User: The target is a bacterial YkgJ family cysteine cluster protein: MSKAKKTAALKRLADLYRRMDEAYAAAAEPLELTCAGCADSCCETVFRHHTYVEWAGLWAGLSALPAPRQAEIREAAENWLRRHQNPPLPGVRPRVPCPLSAESPEGLRCGLYEVRPMVCRLHGVPNVLLHPRTGKSAFPGCDRAQSLAKTCEPAPLDRTPLLTELARLEMEMVGRERMGKLPRVDLTIAEMILLGQPKI

The starting binder is a nanobody, numbered sequentially rather than by an antibody scheme: QVQLVESGGGLVQPGGSLRLSCAASGFTFKYAYMNWYRQVPGQGLEWVTSINFAGGANYADSVKGRFTVSRDNPKSTVSLQMNSLKPEDTGVYYCMATDLTNRRKEHWGQGTQVTVSS

The predicted pose of the binder on its target:
Amino acid sequence: MSKAKKTAALKRLADLYRRMDEAYAAAAEPLELTCAGCADSCCETVFRHHTYVEWAGLWAGLSALPAPRQAEIREAAENWLRRHQNPPLPGVRPRVPCPLSAESPEGLRCGLYEVRPMVCRLHGVPNVLLHPRTGKSAFPGCDRAQSLAKTCEPAPLDRTPLLTELARLEMEMVGRERMGKLPRVDLTIAEMILLGQPKI
Amino acid sequence: QVQLVESGGGLVQPGGSLRLSCAASGFTFKYAYMNWYRQVPGQGLEWVTSINFAGGANYADSVKGRFTVSRDNPKSTVSLQMNSLKPEDTGVYYCMATDLTNRRKEHWGQGTQVTVSS
């Protein structure tokens, strides 16, 4: 894949991420949802990510960090994998910070905030996905959002057009023929870090 | 075609040692979590140990300090060194791979018998 094609795709990904942030804000506003004073950190939730374009975007951000910070993140990813057994033990759900998390006065925050994948961006608000093969799936929002939703009936964020555009962008970056030959992505952040750049 | 083939099982006296090996083929071994499970008579399948693709290992409490898992990526093998064996370690030991390059597909071996008895 050419460097120019990858650069163009990542620029379009950044634009799509900005539109995801706008959709989040529009969904959060009726709930008056903010993270101010929240004791929880969504970065302690285990998420799985499913596209090469998000994986490439994450590495573009990671590669731009100073080398000592990259080494710290790699060590954190190795520690994360040691703390998360695979397969997980029944009934055990470790609360281990994402390897990208950093301490702040407000608690844990993402150290690569601008390149975080779709699931990390949209987790807080109620959202739905309409998939033609599997039907509708719904997430009621984080604990704070669910509490706020008890006093109203917020319209959930429909992430279907965002996911559709993400999938189209992945196809354009990778190409149809090569997509048919590549393994499907189902990775945590720690795994993306330790596997390295996606080989596309 | 994916294959996981366990070996090294057998009969051993209490307090003895065995070394199990699992030879893998047909997938990208260095990007797989490798696991050992055992089927103990009269019980269900029990997780024993895992070693991640970066070399970090975790153990069930019942084997901690007695068992050591290791991997050799060039040879596509995972090994389980079992020391201070007890009768309750008797069972069929299975190697399992979680293949990160194929949506975490689980590949299972056919198992090897370990019997700890006088």
């Amino acid at each position: 894949m050419s460097k120019a094609k990858k650069t163009a795709a990542l620029k379009r990904l950044a634009d799509l991420y900005r539109r995801m942030d706008e959709a989040y804000a529009a969904a959060a506003e009726p709930l008056e949802l903010t993270c101010a004073g929240c004791a929880d950190s969504c970065c302690e939730t285990v998420f799985r990510h499913h596209t090469y374009v998000e994986w490439a975007g994450l590495w573009a951000g990671l590669s731009a960090l100073p080398a000592p910070r990259q080494a710290e993140i790699r060590e954190a990813a190795e520690n994360w994998l040691r703390r998360h057994q695979n397969p997980p033990l029944p009934g055990v759900r470790p609360r281990v910070p994402c390897p990208l998390s950093a301490e702040s006065p407000e608690g844990l925050r993402c150290g690569l905030y601008e390149v975080r994948p779709m699931v990390c961006r949209l987790h807080g608000v109620p959202n739905v996905l309409l998939h033609p093969r599997t039907g509708k799936s719904a997430f009621p929002g984080c604990d704070r959002a669910q509490s706020l939703a008890k006093t109203c009936e917020p319209a959930p964020l429909d992430r279907t057009p965002l996911l559709t555009e993400l999938a189209r962008l992945e196809m354009e970056m990778v190409g149809r023929e090569r997509m048919g030959k590549l393994p499907r992505v189902d990775l945590t952040i720690a795994e993306m870090i330790l596997l390295g750049q996606p080989k596309i | 075609q994916v294959q996981l083939v366990e070996s090294g099982g057998g009969l051993v006296q209490p307090g003895g040692s065995l070394r199990l090996s699992c030879a893998a083929s047909g997938f990208t071994f260095k990007y797989a979590y490798m696991n050992w499970y055992r089927q103990v008579p009269g019980q269900g399948l029990e997780w024993v140990t895992s070693i991640n693709f970066a070399g970090g290992a975790n153990y069930a409490d019942s084997v901690k300090g007695r068992f050591t898992v290791s991997r050799d990526n060039p040879k596509s093998t995972v090994s389980l060194q079992m020391n201070s064996l007890k009768p309750e370690d008797t069972g069929v030991y299975y190697c399992m791979a979680t293949d990160l390059t194929n949506r975490r597909k689980e590949h299972w071996g056919q198992g090897t018998q370990v019997t700890v008895s006088s």

Model: Every structure and binding effect discussed here is a computer prediction, not a measurement.

User: The first step is p.Arg104Tyr, in the binder's CDR3. What does it do?

Model: Arg104 forms a salt bridge with target Glu191, hydrogen-bonds to the backbone of target Asp186, and lies against target Arg48 despite their shared positive charge. The mutation ranks worse, so the starting design remains the reference, the best design so far. The variant has no reliable placement on the target. Tyrosine cannot supply the charge that pairs with Glu191, which probably outweighs any relief from repulsion.

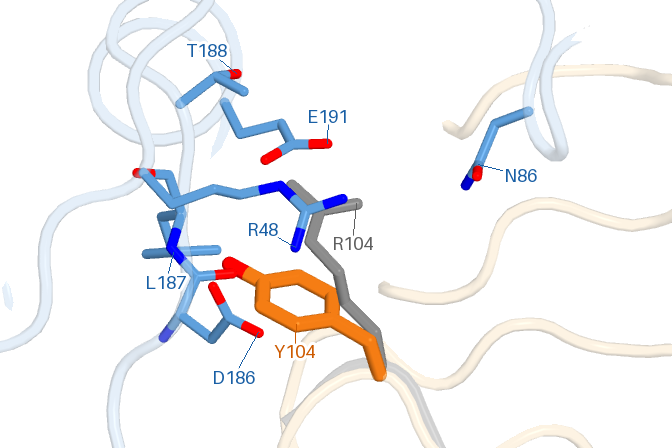
p.Arg104Tyr overlaid on the reference pose, with the old side chain gray, the new one orange, and target residues including Arg48, Asp186 and Glu191 blue. Each close-up shows one of several predicted models, with close polar atoms joined by dashes; only those that persist from model to model count as bonds in the text.

User: What about p.Ser50Asn, in CDR2?

Model: Ser50 makes a hydrogen bond to the backbone of target Asn86. With asparagine, the design is predicted to bind better and becomes the reference. Asn50 both hydrogen-bonds to and rests against target Gln85, suggesting that the longer amide side chain fits this polar loop more closely.

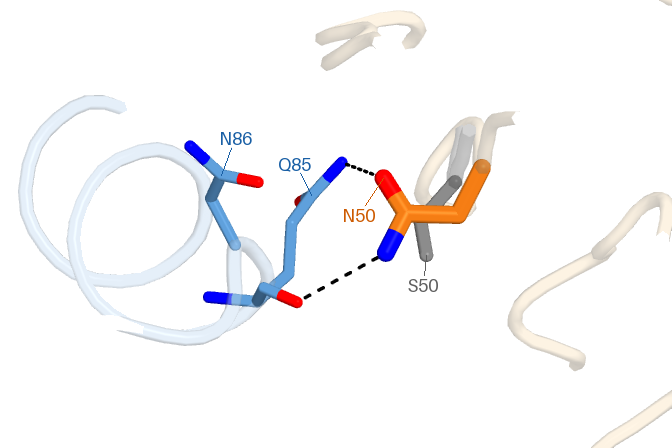
p.Ser50Asn beside target Gln85 and Asn86.

User: How does p.Arg103Gln fare?

Model: This CDR3 arginine leans on target Arg184, putting like charges close together. The variant ranks about the same, and the reference keeps arginine. Gln103 only grazes Arg184, while binder Tyr33 picks up contact with target Gln85. Reduced repulsion and lost packing may roughly cancel.

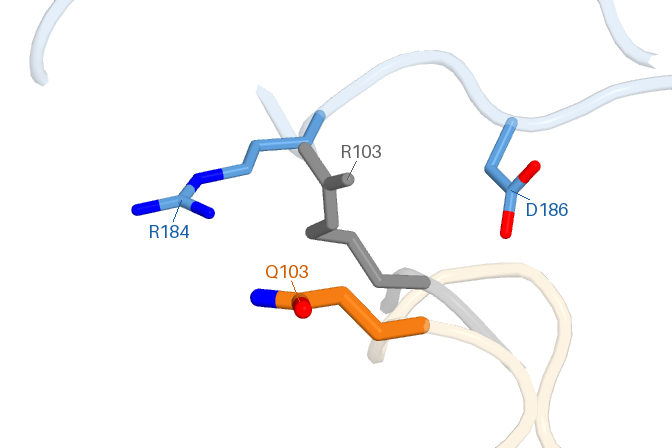
p.Arg103Gln with target Arg184 and Asp186.

User: And p.Ala57Thr, in CDR2?

Model: Ala57 has no lasting contact with the target. The mutation ranks better and is carried forward. Thr57 has no lasting contact either, so the interface offers no direct explanation. Its branched side chain might help settle the neighbouring binder residues.

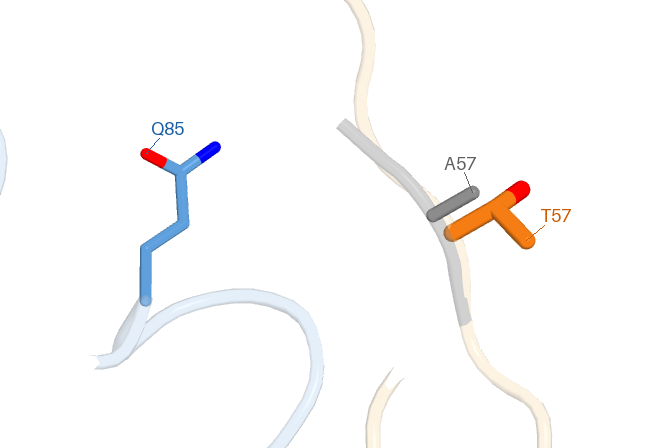
p.Ala57Thr with target Gln85.

User: What happens with p.Met34Phe?

Model: Met34, in CDR1, does not consistently touch the target. The phenylalanine variant is predicted to bind better, making it the new reference. Phe34 also stays off the interface. This position usually points into a nanobody's core, so a larger, stiffer side chain could support CDR1 from beneath, though that is conjecture.

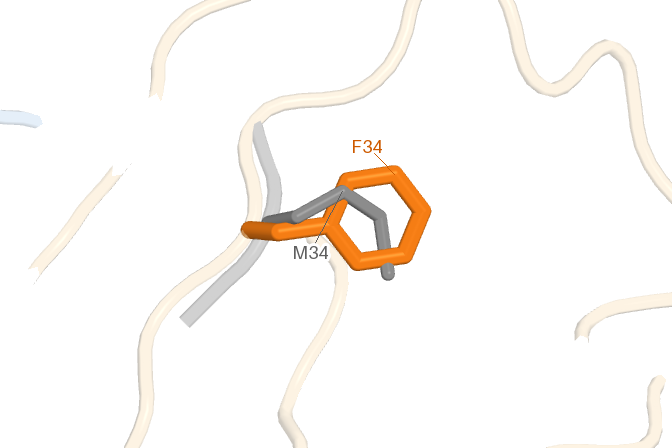
p.Met34Phe, with no target residue near enough to draw.

User: Does p.Thr28Asp, also in CDR1, change anything?

Model: Thr28 makes no persistent target contact. The ranking is essentially unchanged, and the mutation is not kept. Asp28 finds no steady partner on the target, so its charge presumably has little to act on.

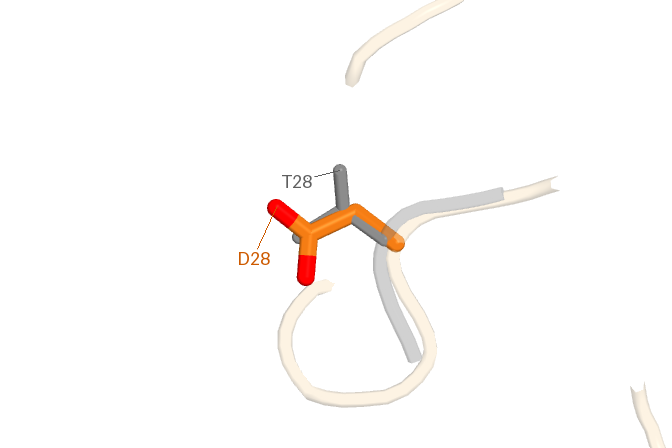
p.Thr28Asp, with no target residue within drawing range.

User: How does p.Thr98Gln compare with the reference?

Model: Thr98, in CDR3, just brushes target Asn86 and Pro87. Glutamine ranks worse, so threonine stays. Gln98 touches the same residues just as lightly, and binder Arg104 gains packing against target Asp186. These contacts do not explain the decline; perhaps the compact, branched threonine holds CDR3 in shape more effectively.

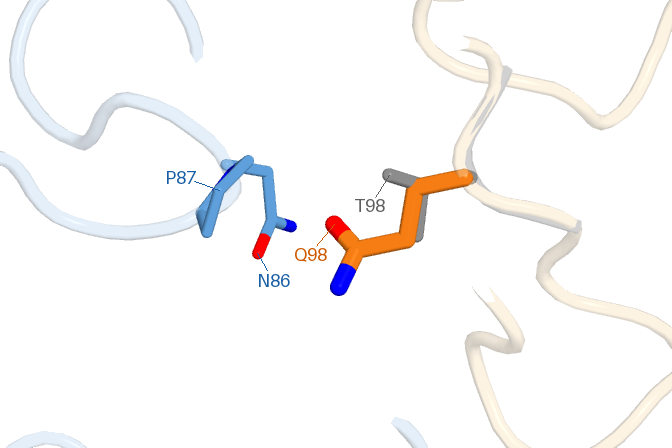
p.Thr98Gln near target Asn86 and Pro87.

User: The next step is p.Arg103Phe. What is the prediction?

Model: The reference still has Arg103 against the like-charged target Arg184. This variant is predicted to bind worse and is set aside. Phe103 keeps the contact with Arg184 and removes the charge pairing, which looks attractive on paper. The contacts leave the result unexplained, although the site may prefer a flexible, polar side chain to a rigid ring.

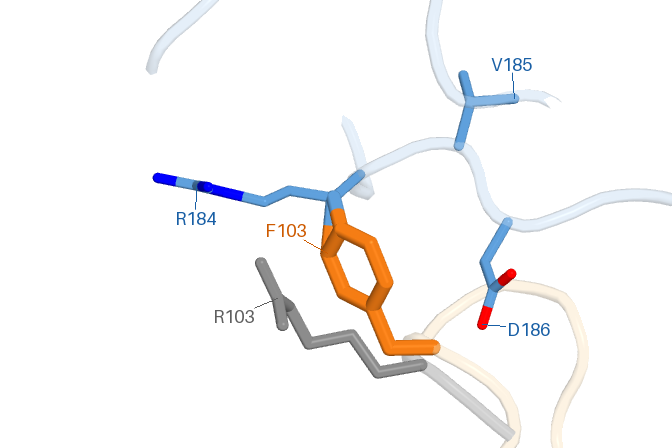
p.Arg103Phe with target Arg184, Val185 and Asp186.

User: What does p.Phe53Tyr do in CDR2?

Model: Phe53 nestles against target Leu81, Glu191, Leu194 and Leu195, a mostly hydrophobic patch formed by helices. Tyrosine ranks far worse, leaving the reference as it is. No dependable binding arrangement emerges. The only addition is a hydroxyl group, which may crowd the patch or be costly to bury among leucines.

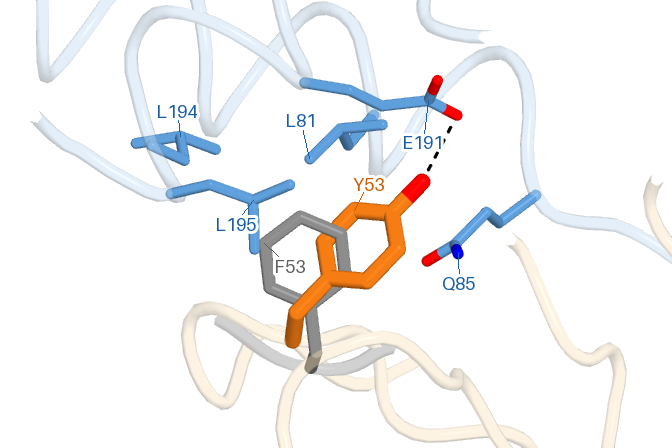
p.Phe53Tyr with target Leu81, Gln85, Glu191, Leu194 and Leu195.

User: And p.Phe53Trp at the same position?

Model: The starting point is again phenylalanine on the target's leucine-rich patch. The tryptophan variant is predicted to bind far worse and is dropped. Its position on the target is too uncertain to assign contacts. Since tryptophan is largely hydrophobic, limited room is the simplest inference that covers both larger rings.

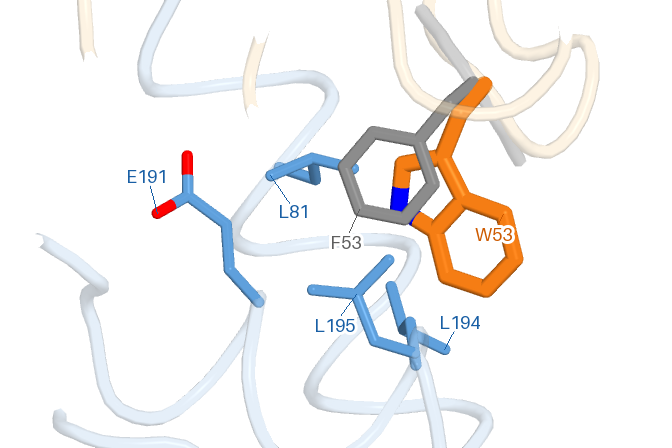
p.Phe53Trp overlaid on the reference pose, with target Leu81, Glu191, Leu194 and Leu195.

User: Where does p.Arg103Trp rank?

Model: Arg103's partner is still target Arg184. The mutation ranks worse and is not adopted. Trp103 spreads across target His50, Arg184 and Asp186, so touching more of the target does not guarantee a gain. With glutamine tolerated and both aromatic residues disfavoured, polarity or flexibility seems to matter more here than contact area.

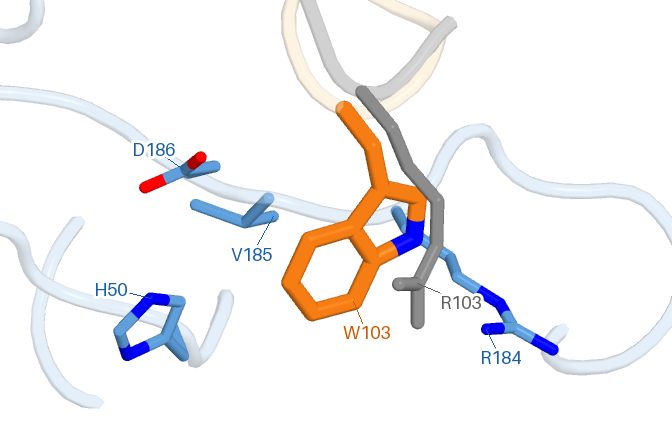
p.Arg103Trp with target His50, Arg184, Val185 and Asp186.

User: What follows from p.Leu100Ala, in CDR3?

Model: Leu100 rests on target Glu191. Predicted binding is worse with alanine, so the reference retains leucine. Ala100 scarcely reaches target Leu187 and Glu191. Binder Phe53 loses contact with target Leu195, and binder Arg104 loses a salt bridge that it makes with target Asp186 in the reference. Meanwhile, binder Ala54 meets target Glu78, and binder Lys30 is no longer close to target Lys199. Such scattered changes suggest that leucine's bulk helps seat the whole binder.

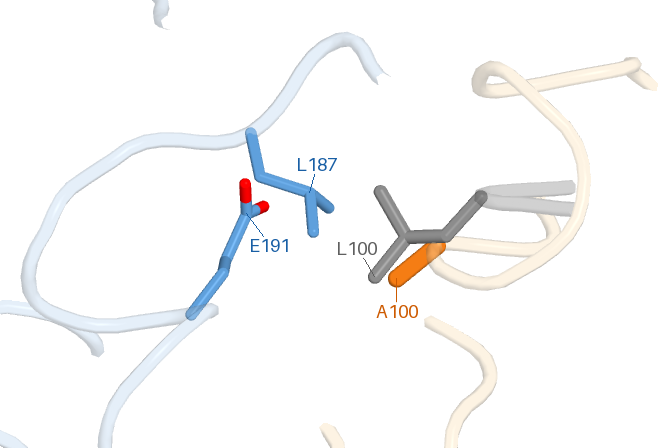
p.Leu100Ala near target Leu187 and Glu191.

User: What does p.Arg104Tyr do on the current reference?

Model: Arg104 now forms salt bridges with both Asp186 and Glu191 of the target, while keeping its backbone hydrogen bond and its contact with target Arg48. This time the mutation ranks far worse, and arginine stays. Once more, the variant cannot be placed with confidence. Having Asp186 as a further charged partner may make the arginine costlier to remove.

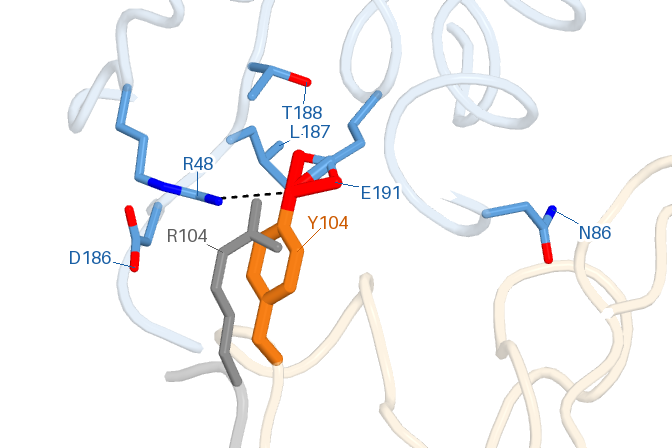
p.Arg104Tyr among target residues including Arg48, Asn86, Asp186 and Glu191.

User: How about p.Phe53Ile?

Model: Phe53 still covers target Leu81, Glu191, Leu194 and Leu195. Isoleucine ranks about level with it, so the reference does not change. Ile53 keeps these contacts except for Leu194. An aromatic ring therefore appears optional: the patch seems to accept a nonpolar side chain that is no larger than phenylalanine.

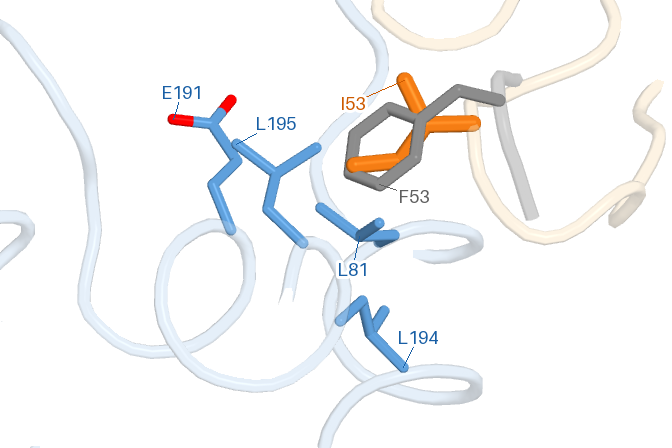
p.Phe53Ile with target Leu81, Glu191, Leu194 and Leu195.

User: What is the effect of p.Asn58Lys, in CDR2?

Model: Asn58 hydrogen-bonds to the backbone of target Arg82 and sits against target Gln85. With lysine, the design is predicted to bind far worse, and the mutation is discarded. There is no trustworthy pose from which to read new contacts. Lysine is probably too long to reproduce the short amide's hydrogen bond, and its charge may be unwelcome near target Arg82 and Arg83.

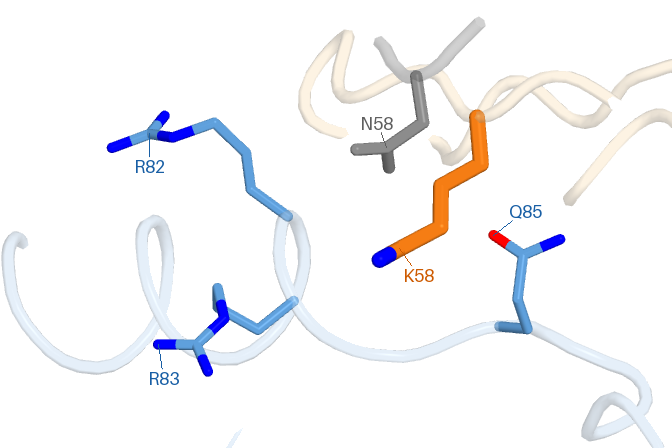
p.Asn58Lys with target Arg82, Arg83 and Gln85.

User: And p.Tyr33Asp, in CDR1?

Model: Tyr33 lies against target Leu81 and Asn86 and hydrogen-bonds to target Glu191. Aspartate ranks better, and this variant becomes the reference. Asp33 trades those contacts for a hydrogen bond to Asn86. Binder Arg104 also gains a hydrogen bond to Asn86, binder Asn58 switches from packing to hydrogen bonding with target Gln85, and binder Asn50 regains its packing against Gln85. The smaller side chain plausibly lets polar groups close around this target loop.

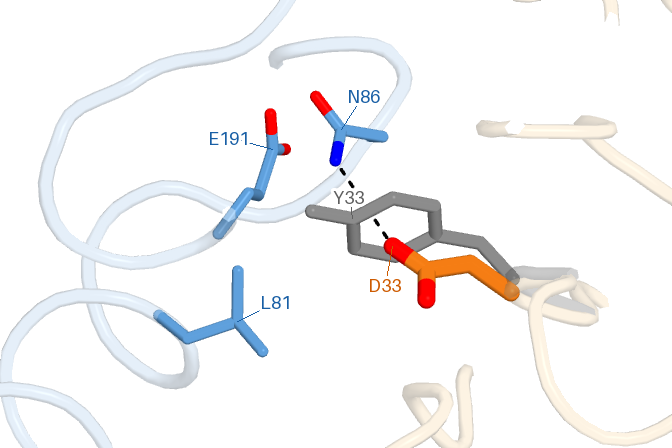
p.Tyr33Asp with target Leu81, Asn86 and Glu191.

User: Which design ranks best overall?

Model: It combines p.Tyr33Asp, p.Met34Phe, p.Ser50Asn and p.Ala57Thr, ranks far better than the start, and has a confidently predicted interface. Its sequence is: QVQLVESGGGLVQPGGSLRLSCAASGFTFKYADFNWYRQVPGQGLEWVTNINFAGGTNYADSVKGRFTVSRDNPKSTVSLQMNSLKPEDTGVYYCMATDLTNRRKEHWGQGTQVTVSS

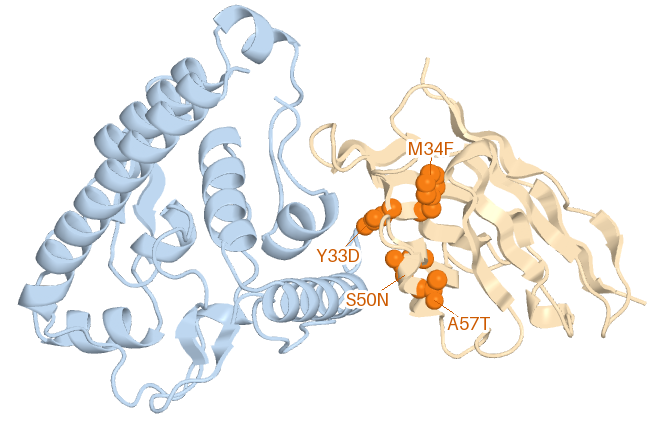
The whole final complex, with the target pale blue, the binder pale orange, and side chains that differ from the start as orange spheres.

User: What does this target want from a binder?

Model: The predictions favor short polar side chains around the target's Gln85 and Asn86, supplied by binder Asp33, Asn35, Asn50 and Asn58. Along the same loop, binder Trp47 meets target Gln85 and Leu89, and binder Met96 meets target Pro87, though no step tests positions 35, 47 or 96.

They also favor arginine at binder position 104 to pair with target Asp186 and Glu191, leucine's bulk at 100, and phenylalanine or isoleucine at 53 for the target's leucine patch. Binder position 103 does best with a flexible polar residue, arginine or glutamine. Binder Phe34 and Thr57 help without steady target contact, possibly by supporting the loops.

In the binder, the predictions argue against tyrosine or tryptophan at 53, lysine at 58, glutamine at 98, alanine at 100, aromatic rings at 103, and exchanging the charged Arg104 for tyrosine.